# A nanobody against a fish cystatin domain

The target is a cystatin domain-containing protein from Sinocyclocheilus grahami, possibly one domain of it: MSMPGGWSPVKPVTLEVIKICLEMRKQIEDNVENGSDSKVYIPLVYSSQIVNGTNYVVKVFLGGRDDGVCVHAKVHQALACSGGKLTLSGFQFPKTFGEPLNPF

The starting binder is a nanobody: QVQLQESGGGLVQAGGSLRLSCAASGSISGILASGWYRQAPGKEREFVAAITNGGSTLYADSVKGRFTISRDNAKNTVYLQMNSLKPEDTAVYYCAVWLDRDSPAPYWGQGTQVTVSS

A model of the two together, with the target as the first chain:
């Protein structure tokens, strides 16, 4: 059994995580290439880690034919007292729909 | 508006099987993906399984090999076949449905109770 160091179990996206993904949509989509349907952007599941702020890893389904394609995006949210700024701190693409979401 | 009708929950002995169904109706513009989540008392809701319109599947490690998600596109229905059930599978099971481009948030069902006795 693999346990991420302080990462939550994989959970359904909340309204807050969806908001984060929407705010970061342009930056996330700028890092993906052909093989996605640009109209489809569905955050599915996430894991979070409380650090100095919060790290999120989110599996986002981007559509496409047949098996579809996903991106696993890492976003850092700074502490609220520091303005809560969002930063795209990493991504993994392409990912298949069936690949598990593992923190990175 | 979209309505999700869940069914198939109940009480079952460990080692037994149940099949959950979730039928979507209402103002449906097209289902992109469907899934099942579960929540045990005092715990956060957790991911169980998801399936795309094209048939690709994703499972939580804890259910892989025992649970099978499937869908019937003509009926706008997603199923969860649960085999080799264990007491730790006891939870309220919720279906989730993602529709084309209305919102990235899923629609949630009201939940169906699954209780696995030892």
């Amino acid at each position: 059994m693999s346990m991420p160091g302080g990462w939550s179990p994989v959970k359904p996206v909340t309204l807050e995580v969806i908001k984060i993904c929407l705010e970061m949509r342009k930056q996330i989509e700028d890092n993906v290439e052909n093989g996605s349907d640009s109209k489809v952007y569905i955050p599915l599941v996430y894991s979070s880690q409380i650090v100095n702020g919060t790290n999120y890893v989110v599996k986002v389904f981007l559509g496409g034919r047949d098996d579809g394609v996903c991106v696993h995006a890492k976003v850092h949210q700074a502490l609220a007292c520091s303005g809560g700024k969002l930063t795209l701190s990493g991504f993994q693409f392409p990912k298949t729909f069936g690949e598990p979401l593992n923190p990175f | 508006q979209v309505q999700l009708q869940e069914s198939g929950g109940g009480l079952v002995q460990a080692g037994g099987s149940l099949r959950l169904s979730c039928a979507a109706s209402g103002s449906i513009s097209g289902i992109l993906a469907s899934g099942w989540y579960r929540q045990a008392p005092g715990k956060e809701r957790e991911f169980v399984a998801a399936i795309t319109n094209g048939g690709s599947t994703l499972y939580a490690d804890s259910v892989k090999g025992r649970f099978t998600i499937s869908r019937d596109n003509a009926k706008n229905t997603v199923y969860l076949q649960m085999n080799s059930l264990k007491p730790e599978d006891t939870a309220v099971y919720y279906c989730a449905v993602w529709l084309d481009r209305d919102s990235p948030a899923p629609y949630w069902g009201q939940g169906t109770q699954v209780t696995v006795s030892s």

Each chain is numbered sequentially, without an antibody numbering scheme. The target site spans a helix (Leu15, Ile18, Leu22, Arg25), a strand surface (Ile42 to Val45, Lys59, Phe61) and surrounding loops that include Pro12, Val40, Asp67 and Phe97. All structures and binding effects here are a model's estimates, not measurements.

Each mutant is compared with the parent, the best design up to that point. Mutations are always in the binder.

## 1. Leu58Val + Pro104Phe

In CDR2, Leu58 rests against target Lys59, Phe97 and Gly98. In CDR3, Pro104 meets target Leu22 and Pro43. The double mutant's predicted affinity is far below the parent's, and the model cannot place it reliably. Valine shortens one contact while phenylalanine may crowd the other, but their effects cannot be separated.

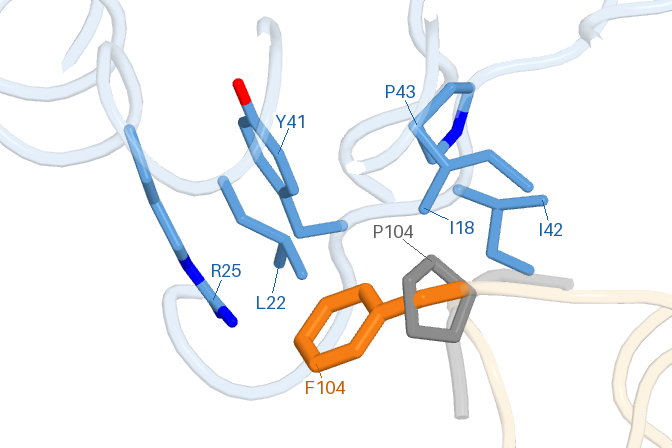
Pro104Phe near target Ile18, Leu22 and Pro43, with the old side chain gray, the new one orange and target residues blue. The close-ups each come from a single predicted structure, whose polar contacts are dashed; the text follows the consensus of the predictions, so the two can differ.

## 2. Leu32Phe

Leu32 in CDR1 lies against target Val40 and Ile42. With phenylalanine, modelled binding drops and no dependable arrangement emerges. Both residues are hydrophobic, so the rigid ring may simply fit this aliphatic patch less well.

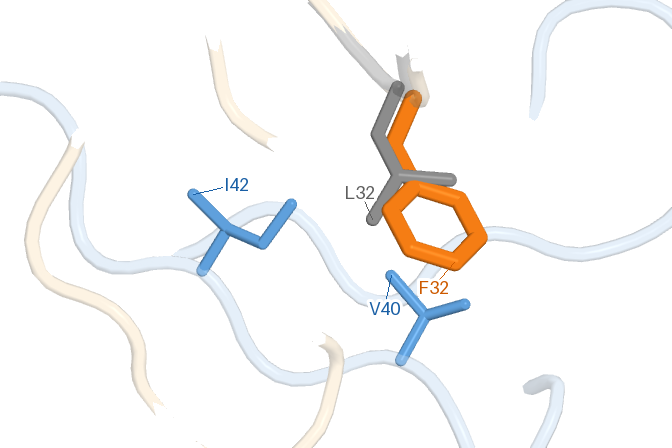
Leu32Phe beside target Val40 and Ile42.

## 3. Pro106Arg

Pro106 in CDR3 has no consistent contact with the target. Following this mutation, predicted binding is essentially unaltered. Arg106 hydrogen-bonds to the backbone of target Val13, and binder Ser103 to that of target Tyr41, while binder Ser56 loses its packing against target Asp67. Exposed hydrogen bonds may gain little over those with water. The parent is retained.

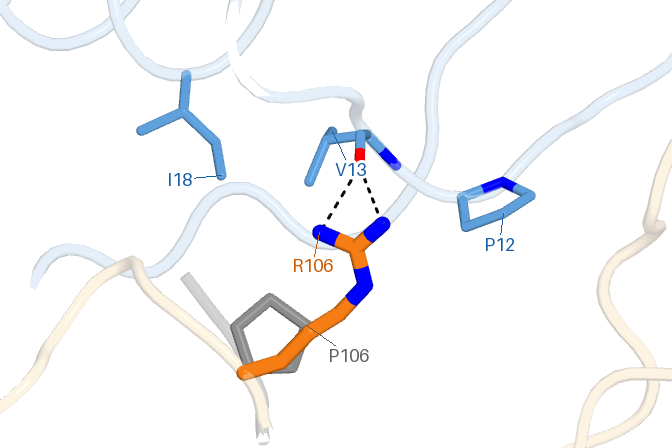
Pro106Arg with target Pro12, Val13 and Ile18.

## 4. Ile51Leu

Ile51 in CDR2 only grazes target Phe97. The leucine mutant has lower predicted affinity and an uncertain position on the target. So faint a contact does not explain this; the branching of isoleucine may help support CDR2.

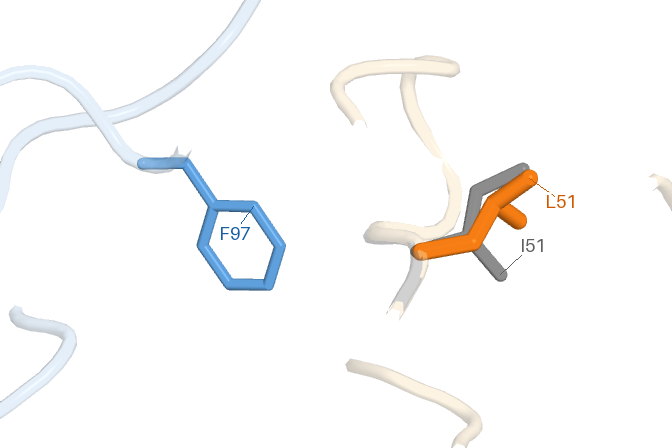
Ile51Leu near target Phe97.

## 5. Thr57Leu

Thr57, also in CDR2, brushes target Phe97 and Gly98. With leucine, computed binding falls sharply, and no convincing complex forms. The contacts again say little, though threonine favors extended backbones and may steady its neighbors Ser56 and Leu58.

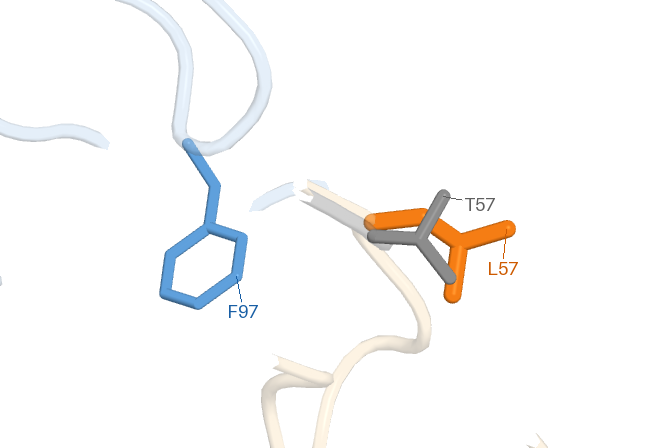
Thr57Leu near target Phe97, with the mutant superimposed on the parent's pose.

## 6. Thr52Val

Thr52 in CDR2 sits against target Phe61 and Phe97. After the change to valine, predicted binding is reduced. Val52 keeps both aromatic contacts and also touches target Asp67. The shape is nearly unchanged, so replacing a hydroxyl with a methyl beside that carboxylate is a plausible cost.

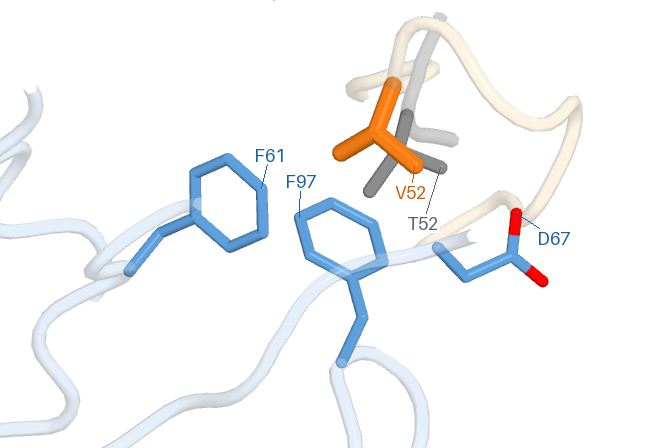
Thr52Val among target Phe61, Asp67 and Phe97.

## 7. Pro104Gly

The ring of Pro104 contacts target Leu22 and Pro43. The glycine mutant's expected affinity is much lower than the parent's, and its placement is unresolved. Glycine removes both a nonpolar surface and a backbone restraint, either of which CDR3 may need.

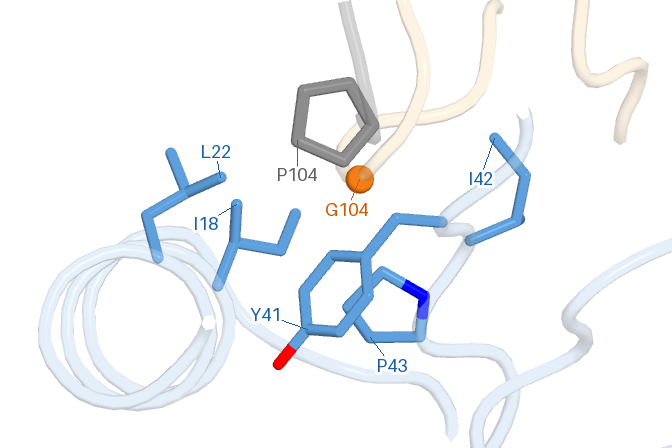
Pro104Gly near target Ile18, Leu22 and Pro43, with the mutant overlaid on the parent's pose.

## 8. Gly54Glu

Gly54 in CDR2 lightly touches target Asp66. With glutamate, modelled binding drops steeply, leaving no trustworthy structure. The new charge may be repelled by target Asp66 and Asp67, and the turn may also need glycine's backbone freedom.

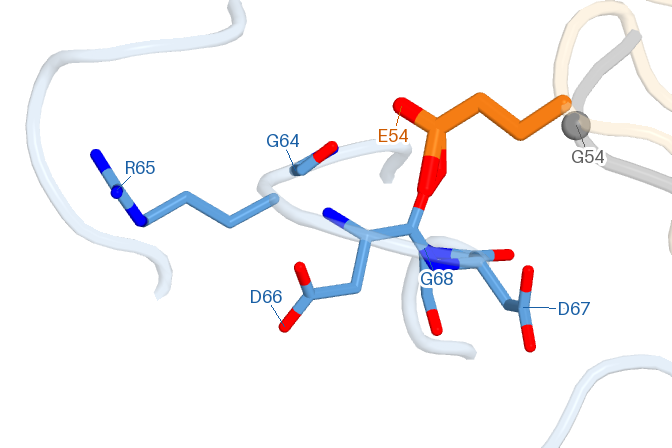
Gly54Glu beside the target loop containing Arg65, Asp66 and Asp67.

## 9. Leu58Asn

Leu58 covers part of target Lys59, Phe97 and Gly98. Following its replacement by asparagine, predicted binding is greatly reduced, with no settled docking position. A short amide is probably a poor partner for an aromatic ring and lysine's hydrocarbon stem. Valine in mutant 1 was also shorter, although that result had a second possible cause.

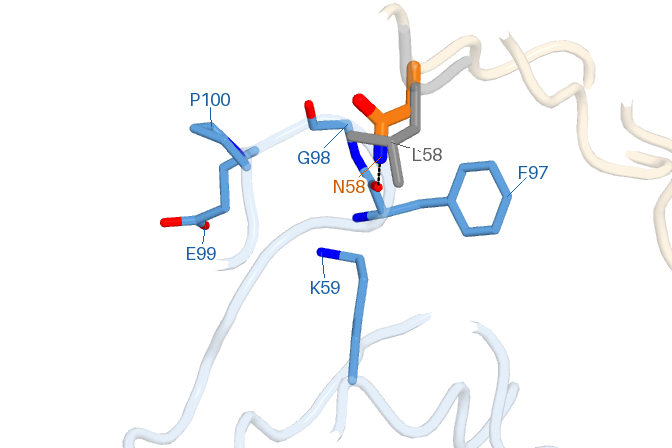
Leu58Asn with target Lys59, Phe97 and Gly98.

## 10. Ala33Ile + Leu99Val

Neither Ala33 in CDR1 nor Leu99 in CDR3 makes lasting contact with the target. The double mutant's predicted affinity exceeds the parent's. Ile33 reaches target Leu44, Phe61 and Phe97, while binder Thr52 gives up its contact with Phe61. Val99 remains out of contact. Filling a hydrophobic hollow is a plausible explanation, but neither mutation is tested alone. Both pass into the new parent.

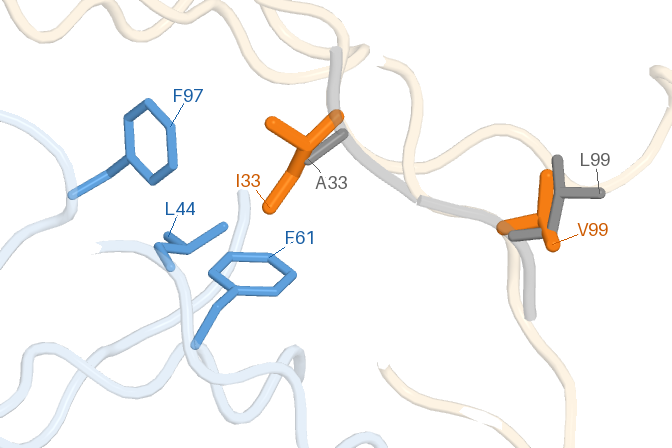
Ala33Ile + Leu99Val, with target Leu44, Phe61 and Phe97.

## 11. Thr52Ser + Asp100Gly

In this parent, Thr52 hydrogen-bonds to target Asp67 and lies against Asp67 and Phe97. Asp100 in CDR3 skims target Val40. With both mutations, computed binding falls heavily. The binder shifts: Ser52 now just reaches target Ile42, Gly100 has no stable contact, and binder Pro104 leaves target Pro43. The missing methyl, a looser CDR3 or both could be responsible.

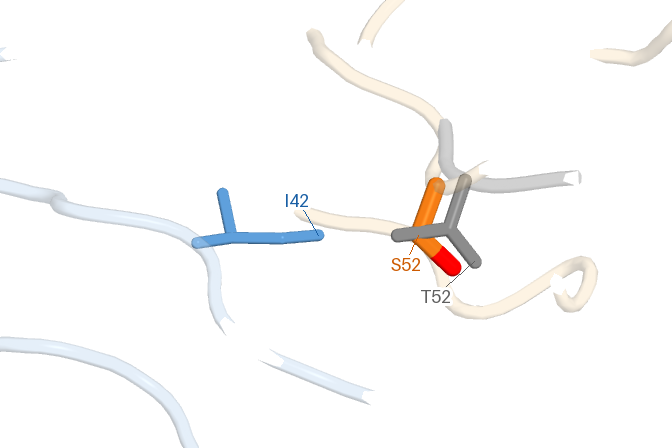
Thr52Ser and target Ile42, with the parent superimposed on the mutant's pose.

## 12. Trp98Tyr

Trp98 in CDR3 leans on target Ile42 and Leu44. After the change to tyrosine, predicted binding is enhanced. Tyr98 keeps both contacts and adds a hydrogen bond to the backbone of target Leu44. Elsewhere, binder Glu44 meets target Lys11, binder Trp108 meets target Pro12, and binder Phe47 forms a backbone hydrogen bond with target Val10. The smaller ring may let the framework settle closer. This mutant becomes the parent.

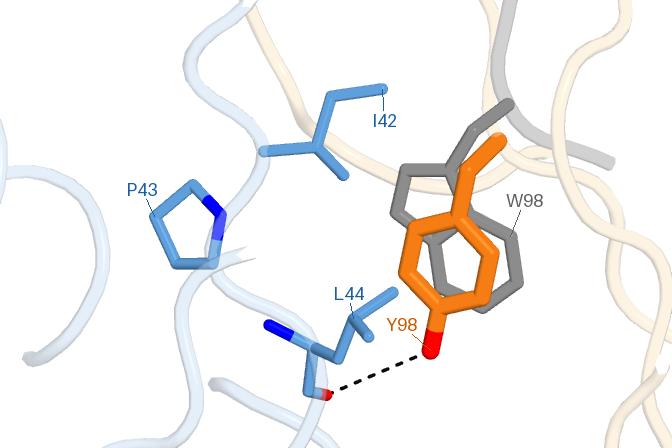
Trp98Tyr against target Ile42, Pro43 and Leu44.

## 13. Ile33Arg

Ile33 nestles among target Leu44, Phe61 and Phe97. The arginine mutant has far lower predicted affinity and cannot be positioned with confidence. A long, charged side chain is probably hard to accommodate in this nonpolar hollow.

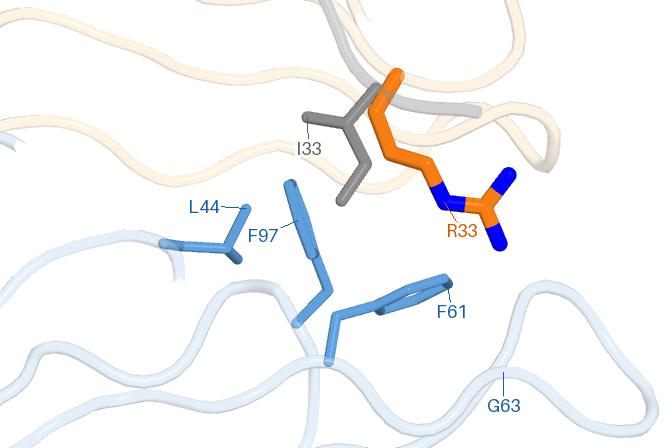
Ile33Arg near target Leu44, Phe61 and Phe97, with the mutant overlaid on the parent's pose.

## 14. Thr52Pro

Thr52 touches target Phe97 and Asp67, hydrogen-bonding to the latter. With proline, modelled binding drops. Pro52 touches both residues but lacks the hydrogen bond. Binder Ser56 trades packing with target Phe97 for Asp67, and the backbone bond from binder Phe47 to target Val10 disappears. Taken with the valine and serine mutants, this suggests that threonine's hydroxyl and branched shape are useful together.

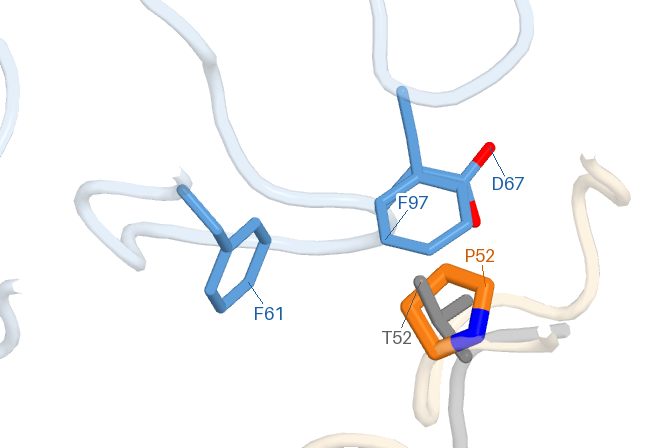
Thr52Pro among target Phe61, Asp67 and Phe97.

## 15. Ala105Ser

Ala105 in CDR3 makes glancing contact with target Ile18. Following the change to serine, predicted binding is about the same. Ser105 lightly touches target Leu15 and Ile18, and is probably too small to cover much of either. The parent stands.

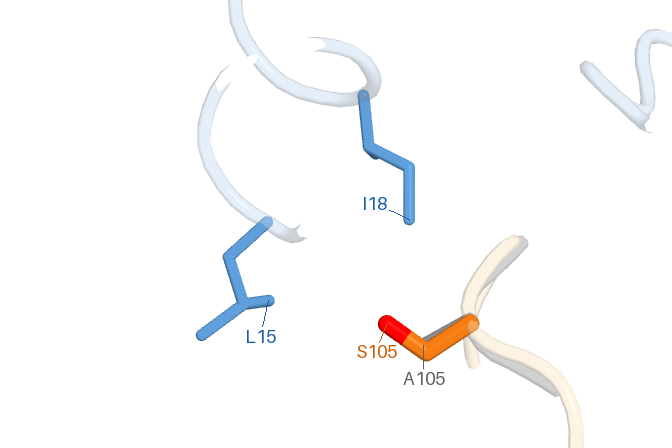
Ala105Ser beside target Leu15 and Ile18.

## 16. Ile33Met

Ile33 bridges target Leu44, Phe61 and Phe97. The methionine mutant's computed affinity is far below the parent's. Met33 reaches the same residues, but binder Glu44, Arg45 and Phe47 lose their respective links to target Lys11, Pro12 and Val10. The longer side chain may disturb how the binder sits. As arginine is also long, compact shape seems to matter here alongside hydrophobicity.

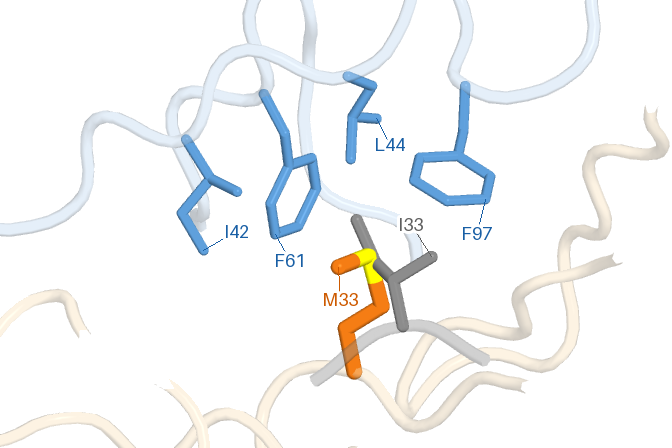
Ile33Met with target Ile42, Leu44, Phe61 and Phe97.

## 17. Ala105Tyr

Ala105 only just reaches target Ile18. With tyrosine, modelled binding rises. Tyr105 lies against target Leu15 and Ile18, binder Asp102 gains a salt bridge to target Arg25, and binder Phe47 meets target Pro12. Packing of binder Glu44 with target Lys11 and of binder Pro104 with target Pro43 is lost, as is the backbone bond to target Val10. The ring probably compensates by covering helix surface that alanine and serine leave exposed. The mutation is kept.

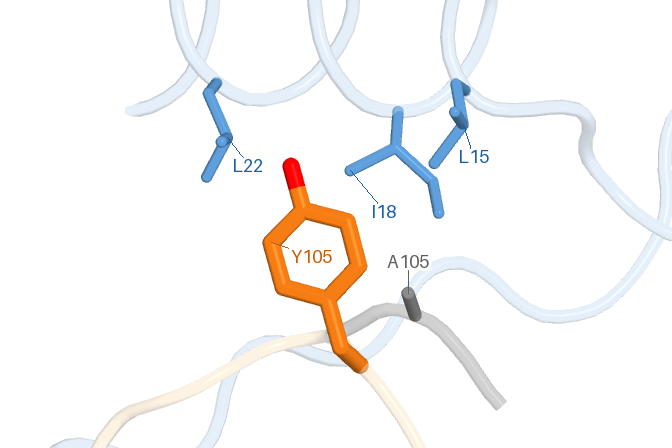
Ala105Tyr with target Leu15, Ile18 and Leu22.

## The resulting design

The best design carries Ala33Ile + Trp98Tyr + Leu99Val + Ala105Tyr: QVQLQESGGGLVQAGGSLRLSCAASGSISGILISGWYRQAPGKEREFVAAITNGGSTLYADSVKGRFTISRDNAKNTVYLQMNSLKPEDTAVYYCAVYVDRDSPYPYWGQGTQVTVSS

Its predicted binding is far better than that of the starting nanobody, and its interface is modelled with confidence. In this complex, binder Glu44 forms a salt bridge with target Lys11, and Tyr98 keeps its packing, though its hydrogen bond is no longer evident.

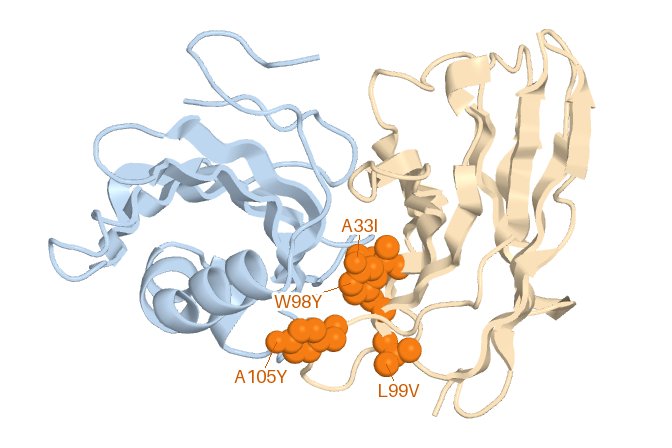
The final complex, with the target pale blue, the binder pale orange and side chains that differ from the start as orange spheres.

## What the target favors

The predictions favor closely fitted nonpolar side chains across the target's strands. Compact isoleucine suits binder position 33, against target Leu44, Phe61 and Phe97. Leucine suits 32, by target Val40, and 58, by target Lys59 and Phe97. Tyrosine is preferred to tryptophan at 98, over target Ile42 and Leu44.

On the helix, they favor proline at binder 104 and an aromatic ring at 105, together covering target Leu15, Ile18 and Leu22, with binder Asp102 paired to target Arg25. Framework Tyr37 and Phe47 cover target Pro12. Target Asp67 is best met by the original CDR2, through Thr52, Ser56 and the backbone of Gly54 to Ser56.

The predictions disfavor long or charged residues at binder 33, a bulky ring at 32, a short polar residue at 58, glycine at 104 and an acid at 54. Even the lightly contacting Ile51 and Thr57 are better left unchanged than turned into leucine.